# Tuning a nanobody against a four helix bundle protein

The starting design is a 124-residue nanobody that sits against the helices of a four helix bundle protein from Candidatus Wildermuthbacteria, mainly through CDR2 and CDR3.

Target (possibly one domain of the protein): MNLNRWKTFTKSQQLLMIGSEIMRANVWQRKDDEKFLGALERGMHLIKLCQLDEKWQNAKAMLAGLQEEFQKFSTKSRVDDTSVLYRAL

Starting nanobody: QVQLVESGGGLVQPGGSLRLSCAASGFTLSDYPLAWFRQAPGKEREGVSWLYTLIGTTTYVDSVKDRFTISRHNANNTVYLQMNMLKPEDTAIYYCAAQSPESFSRGAEEFEYWGQGTQVTVSS

Structure prediction before any mutation:
Amino acid sequence: MNLNRWKTFTKSQQLLMIGSEIMRANVWQRKDDEKFLGALERGMHLIKLCQLDEKWQNAKAMLAGLQEEFQKFSTKSRVDDTSVLYRAL
Amino acid sequence: QVQLVESGGGLVQPGGSLRLSCAASGFTLSDYPLAWFRQAPGKEREGVSWLYTLIGTTTYVDSVKDRFTISRHNANNTVYLQMNMLKPEDTAIYYCAAQSPESFSRGAEEFEYWGQGTQVTVSS
């Protein structure tokens, strides 16, 4: 997914794509570490694309907070259910 | 164009250490998930270590866990594999690899960019 294509989606579509990676991370959490970390890596990529999209200019703090929570789950400094990331959307 | 160039291989005694380097050109390593693979004679290429570049997490195959460390140095666009407590079964050609972050998977077939490989030989 490149930035130019990403910008063609609405904010709602962009949230659904990020949410899909969060749901995939939730499915694999504590079951398959490769698939879990892969979902967080892909989701982080989409969050970074949102940070470059003007549609999100009024949500910079939310995007930065979501990025921090992804990193906490990836390093296992946070081990609770990743579905909380979905609710933060 | 994208190039990955490995170095640091060689002959080492059991219990010894080596540090492999992989220098990238034509792209910024911090944007790509990275891995080290190895291939022993007569065997299939296997994954050794992975760097989930955006989330910053590292993982290892069980046989090298606590002996090998993958790291990167962004200022020189280089990824490293520090190999300690080397065993004869670590003898292989070691490959550096990179893939697109949008399709991340640990399998060798998911990696688009490869170096030429560097030989590591562990023998008494």
């Amino acid at each position: 997914m490149n930035l130019n294509r990403w910008k063609t989606f609405t904010k709602s579509q962009q949230l659904l794509m990020i949410g899909s990676e969060i749901m995939r991370a939730n499915v694999w959490q504590r079951k398959d570490d490769e698939k879990f970390l892969g979902a967080l890596e892909r989701g982080m990529h989409l969050i970074k694309l949102c940070q470059l999209d003007e549609k999100w200019q009024n949500a910079k703090a939310m995007l930065a907070g979501l990025q921090e929570e992804f990193q906490k789950f990836s390093t296992k400094s946070r081990v609770d259910d990743t579905s909380v990331l979905y609710r933060a959307l | 164009q994208v190039q990955l160039v490995e170095s640091g291989g060689g002959l080492v005694q059991p219990g010894g250490s080596l540090r492999l380097s992989c220098a990238a050109s034509g792209f910024t390593l911090s944007d790509y998930p990275l891995a080290w693979f190895r291939q022993a004679p007569g065997k299939e290429r296997e994954g050794v270590s992975w760097l989930y570049t955006l989330i910053g997490t590292t993982t290892y195959v069980d046989s090298v866990k606590d002996r090998f460390t993958i790291s990167r140095h962004n200022a020189n666009n280089t990824v490293y594999l520090q190999m300690n407590m080397l065993k004869p079964e670590d003898t292989a050609i070691y490959y550096c690899a990179a893939q697109s972050p949008e399709s991340f998977s640990r399998g060798a077939e998911e990696f688009e960019y490869w170096g030429q490989g560097t030989q590591v030989t562990v023998s008494s």

Numbering is sequential along each chain, with no antibody scheme. All structures and effects here come from computational prediction rather than measurement.

The nanobody's P33, Y52, T53, L54, I55 and F104 gather around target E41. Its CDR2 also covers target L37, L40, M44, H45, K48 and S74, while CDR3 reaches target M1, E34, R42 and H45. Each round modifies the incumbent, the best design so far.

## Round 1

Calculations indicate that T to R at position 57, in CDR2, favors complex formation. Threonine rests on target L37 and hydrogen bonds to target S74. Arginine keeps the L37 contact and the bond to the S74 backbone, and also lies against S74, while binder F104 picks up target G38. The longer side chain's extra packing plausibly outweighs the like charge of nearby target K76. R57 joins the incumbent.

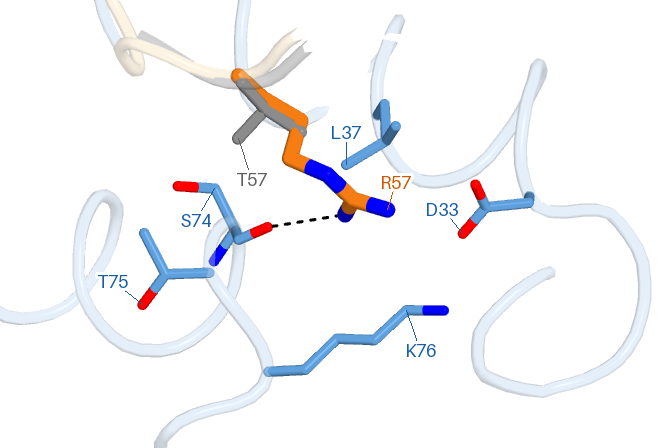
T to R at position 57 near target L37, S74 and K76, with the old side chain gray, the new one orange and target residues blue. The close-ups each come from a single predicted structure, whose polar contacts are dashed; only those that persist from model to model count as bonds in the text.

## Round 2

With L to I at position 54 and E to K at position 102, predicted binding is far weaker than the incumbent's. L54 normally nestles among target E41, M44, H45 and K48, and E102 hydrogen bonds to the backbone of target M1. The variant has no reliable placement, so contacts cannot tell us whether the changed branching or the reversed charge is responsible. Both are dropped.

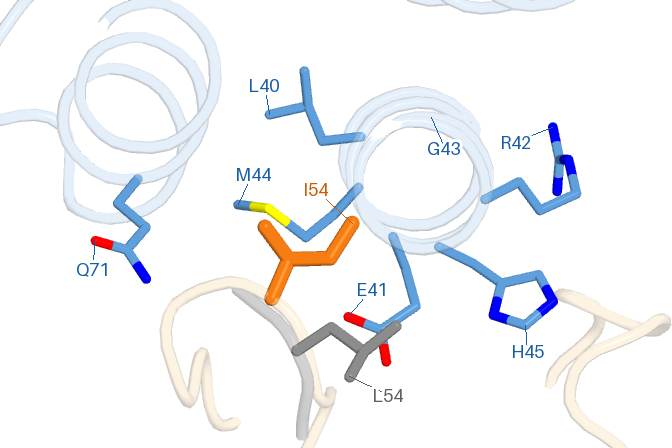
L to I at position 54, overlaid on the earlier pose beside target E41, M44 and H45.

## Round 3

For R to P at position 57, modelled binding is greatly diminished. The model no longer settles on a docking arrangement. Proline cannot match arginine's reach across target L37 and S74, and its ring may distort the CDR2 backbone. R57 stays.

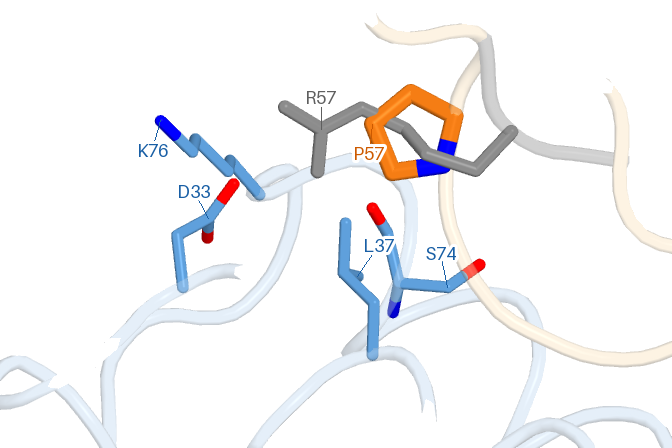
R to P at position 57, overlaid on the earlier pose near target L37 and S74.

## Round 4

Combining L to R at position 54 with S to N at position 105 compromises predicted affinity. R54 retains leucine's contacts and adds a hydrogen bond to target H45, but puts positive charge beside target K48, which may cost more than the bond returns. In CDR3, N105 loses serine's faint touch on target E34, and F104 leaves target G38. Neither substitution is kept.

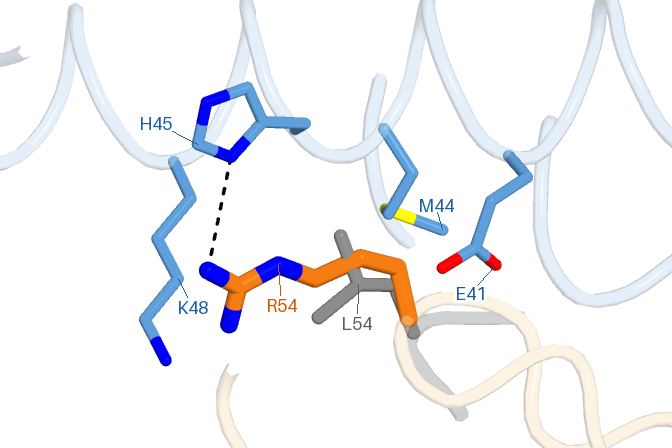
L to R at position 54 among target E41, M44, H45 and K48.

## Round 5

Should Y to G at position 52 and S to A at position 105 be adopted, the target is expected to be held far more weakly. No dependable pose emerges. Y52 lies across target L37 and E41, whereas S105 only grazes target E34, so losing the aromatic ring is the likelier cause. The incumbent stands.

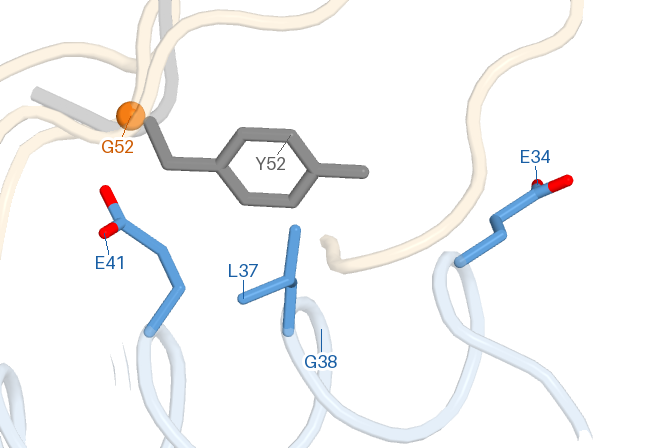
Y to G at position 52, overlaid on the earlier pose near target L37 and E41.

## Round 6

P to Y at position 33, together with I to R at position 55, strongly disfavors complex formation in the calculations. The docking becomes uncertain. P33 in CDR1 touches target E41, and I55 covers the hydrophobic target residues L37, L40 and M44. A charge on that patch could be costly, as could extra bulk at 33. Both are discarded.

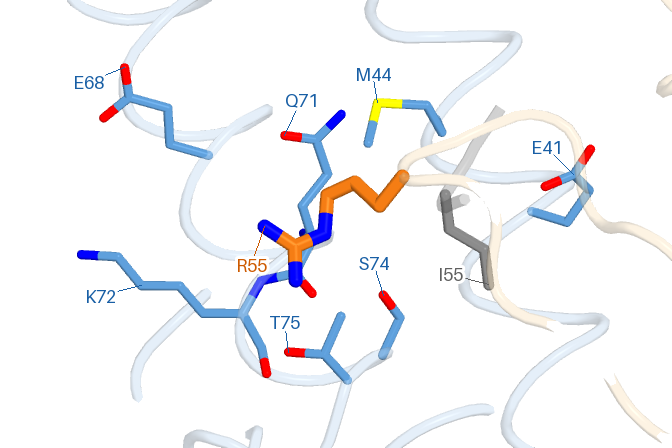
I to R at position 55, overlaid on the earlier pose near target E41, M44 and S74.

## Round 7

The variant with T to K at position 53 and P to N at position 101 is predicted to bind more weakly than the incumbent. Lysine keeps the backbone hydrogen bond to target E41 without gaining a salt bridge. Asparagine gives up proline's contact with target H45. Binder P33, I55 and F104 lose interactions too, suggesting a wider loosening. The pair is not retained.

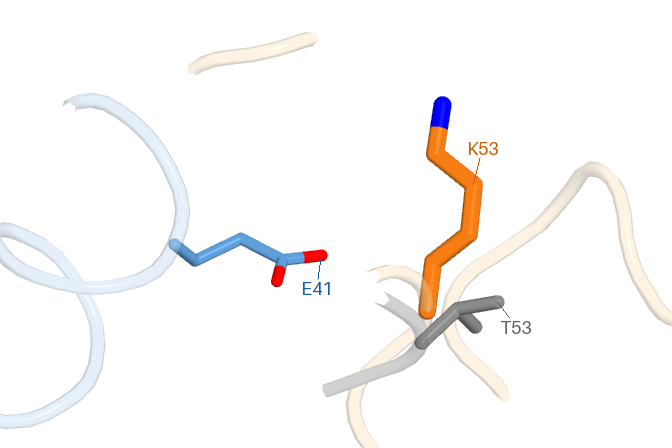
T to K at position 53 beside target E41.

## Round 8

With Y to F at position 52 and I to F at position 55, computed binding drops sharply. There is no trustworthy pose to inspect. Position 52 loses only a hydroxyl next to target L37 and E41, while 55 gains a ring that may crowd target M44 and S74. Either could matter, and neither carries forward.

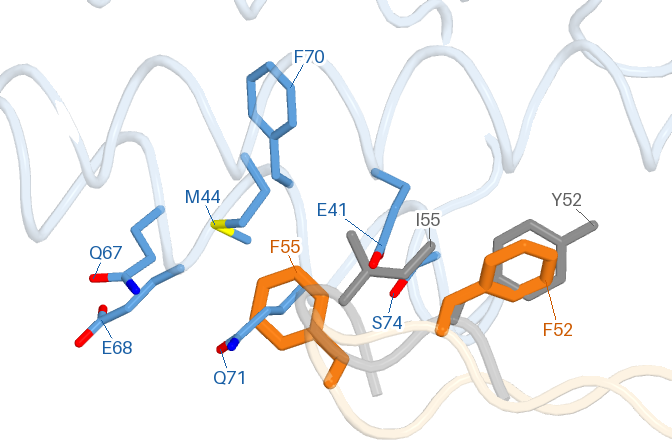
I to F at position 55 and Y to F at position 52, overlaid on the earlier pose near target E41, M44 and S74.

## Round 9

Introducing P to I at position 33 and G to A at position 107 lowers predicted affinity. Isoleucine loses proline's contact with target E41, and alanine adds only a brush with target E34. Binder F104 trades its backbone hydrogen bond to target R42 for packing. Changing proline and glycine may reshape both loops. The incumbent remains.

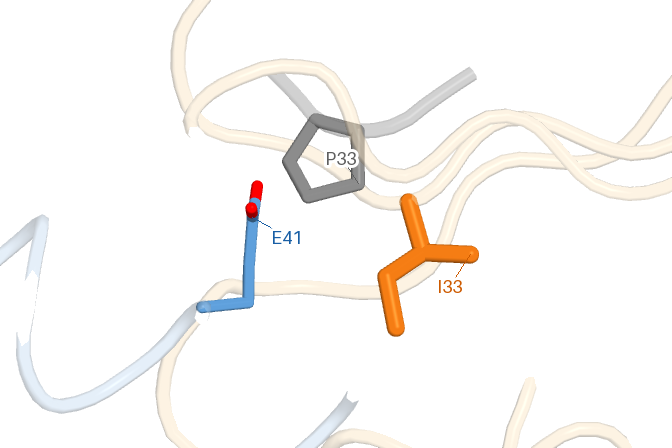
P to I at position 33 beside target E41.

## Round 10

If E to D at position 102 is adopted, the target should be held about equally tightly, by prediction. Aspartate touches target M1 and hydrogen bonds to its backbone just as glutamate does, so the acid's length seems to matter little. E102 stays for now.

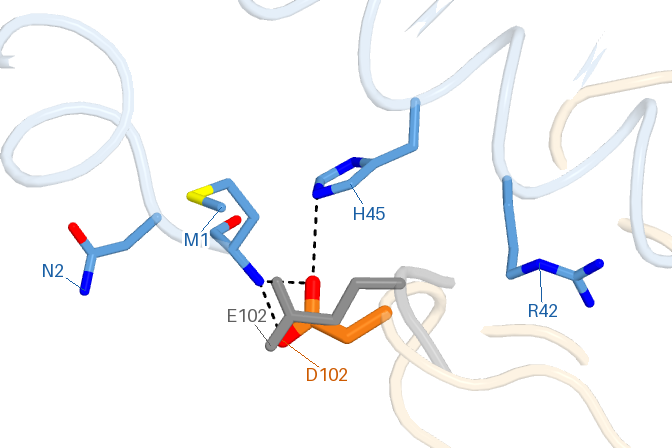
E to D at position 102 near target M1, R42 and H45.

## Round 11

Calculations indicate that Y to V at position 52 with R to K at position 106 heavily disfavors complex formation. The nanobody cannot be placed with confidence. Valine probably cannot span target L37 and E41 as tyrosine does, while lysine preserves the positive charge next to target E34. That casts more suspicion on 52, but both are set aside.

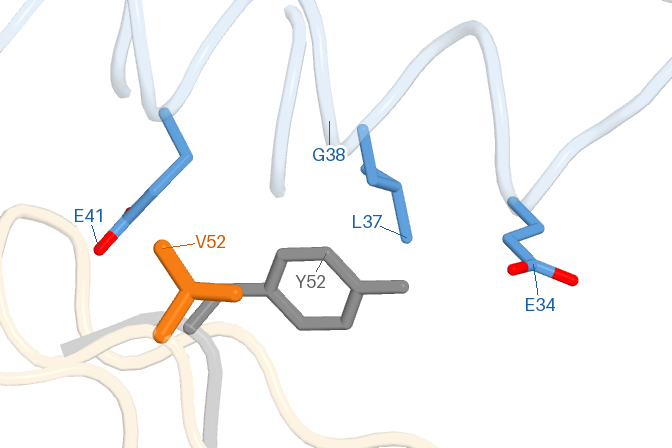
Y to V at position 52, overlaid on the earlier pose near target L37 and E41.

## Round 12

With L to F at position 54 and E to M at position 102, the variant is predicted to bind far tighter than the incumbent. F54 keeps leucine's contacts with target E41, M44 and H45, and meets target K48 through a backbone hydrogen bond instead of packing. M102 exchanges the bond to target M1 for contact with target R42 and L46.

Binder S103 takes over from F104 in hydrogen bonding to R42, and F104 moves from target G38 to R24 and R42. Binder I55 loses its bond to target S74. Better nonpolar coverage around target H45 could explain the gain, though the credit cannot be divided. Both substitutions enter the incumbent.

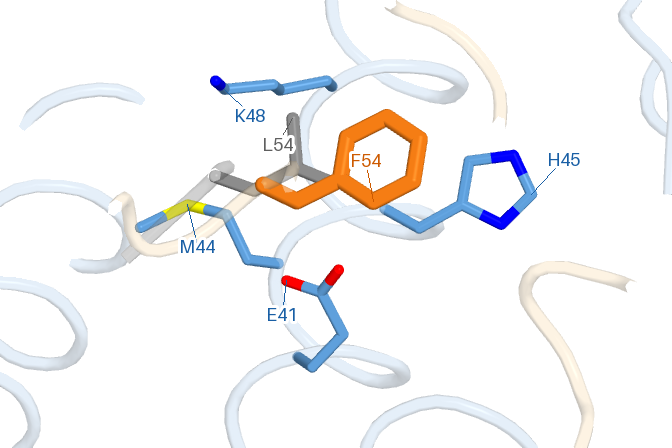
L to F at position 54 among target E41, M44, H45 and K48.

## Round 13

For R to Y at position 57 plus R to N at position 106, modelled binding is much diminished. Tyrosine still reaches target L37 but loses both packing and hydrogen bonding at target S74. Asparagine preserves the contacts with target E34, without the positive charge. Losing S74 is the visible change, though charge may contribute. Neither is adopted.

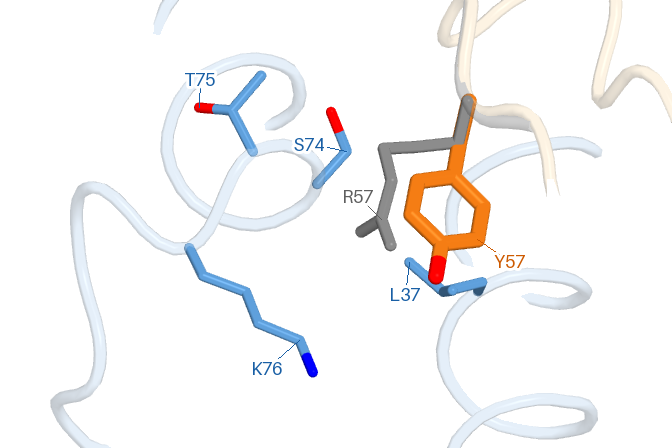
R to Y at position 57 near target L37, S74 and K76.

## Round 14

Pairing F to S at position 104 with R to K at position 106 boosts predicted affinity. Serine gives up the ring's packing against target R24 and R42, merely skimming R42. Lysine keeps arginine's contacts with target E34 and adds a salt bridge to target E41, while binder F54 and I55 lose their backbone bonds to E41.

The salt bridge is a plausible source of the gain, perhaps with the smaller S104 making room. This also points toward V52 as the problem in round 11, although the background differs. Both substitutions carry forward.

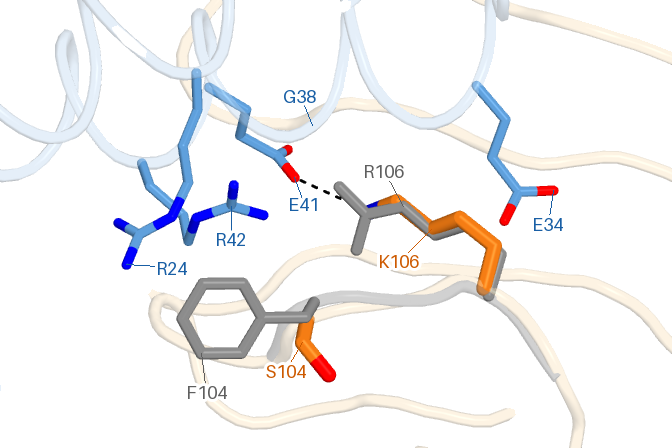
R to K at position 106 and F to S at position 104 near target R24, E34, E41 and R42.

## Round 15

Should R to A at position 57 and P to F at position 101 be adopted, the predicted hold on the target becomes far weaker. Alanine leaves target L37 and scarcely reaches target S74, and phenylalanine loses proline's contact with target H45. Binder P33 and M102 also shed contacts. F54 and I55 regain their bonds to target E41, apparently without compensating. The incumbent is unchanged.

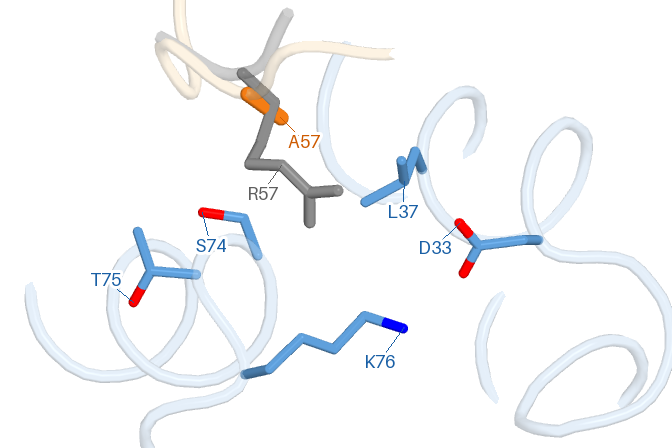
R to A at position 57 near target L37 and S74.

## Round 16

Calculations indicate that R to S at position 57 with M to D at position 102 strongly disfavors complex formation. Serine keeps the bond to the target S74 backbone but none of arginine's packing. Aspartate bonds to target M1 but abandons target R42, H45 and L46, which the incumbent's methionine covers. Binder K106 also loses its salt bridge. Hydrogen bonds seem a poor replacement for that packing, and both are dropped.

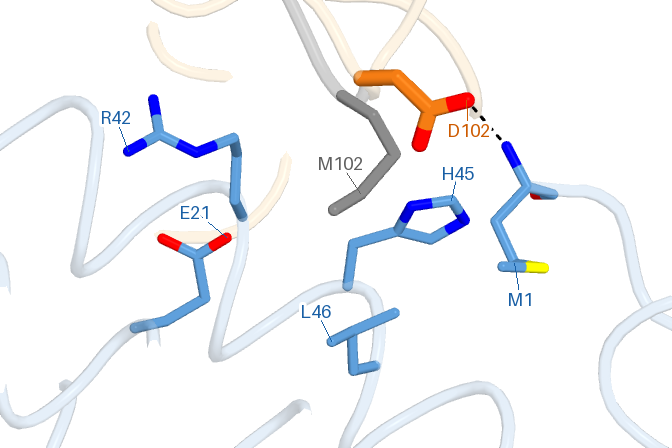
M to D at position 102 near target M1, R42, H45 and L46.

## What this target wants

The best design comes from round 14 and carries F54, R57, M102, S104 and K106. It has a confidently modelled interface and is predicted to bind far better than the start.

Final nanobody: QVQLVESGGGLVQPGGSLRLSCAASGFTLSDYPLAWFRQAPGKEREGVSWLYTFIGRTTYVDSVKDRFTISRHNANNTVYLQMNMLKPEDTAIYYCAAQSPMSSSKGAEEFEYWGQGTQVTVSS

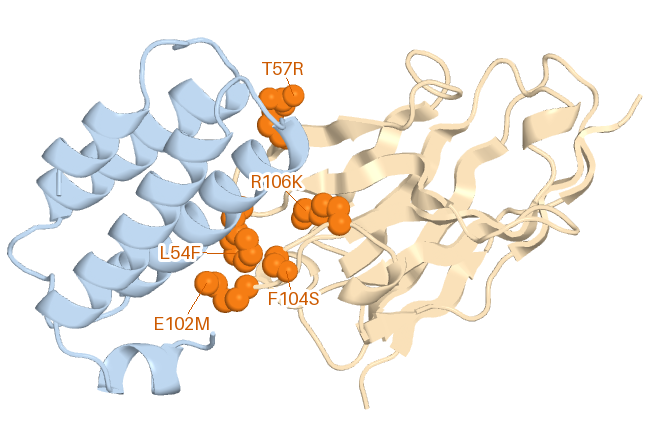
The whole final complex, with the target pale blue, the nanobody pale orange and side chains differing from the start as orange spheres.

In CDR2, the predictions favor broad hydrophobic coverage: Y52 over target L37 and E41, F54 against target M44 and H45, and I55 on target L37, L40 and M44. Binder position 57 does best with arginine, which spans target L37 and S74 while hydrogen bonding to the S74 backbone.

In CDR3, they favor a flexible, nonpolar methionine at 102 reaching target R42, H45 and L46, and lysine at 106 between target E34 and E41, accompanied by a small serine at 104. The binder's prolines at 33 and 101 are worth keeping against target E41 and H45.

The predictions discourage proline or short side chains at 57, positive charge at 54 or 55, extra bulk at 55, and replacing Y52. Most of these preferences come from paired substitutions, so those at position 57 for arginine over threonine and proline are the most directly supported.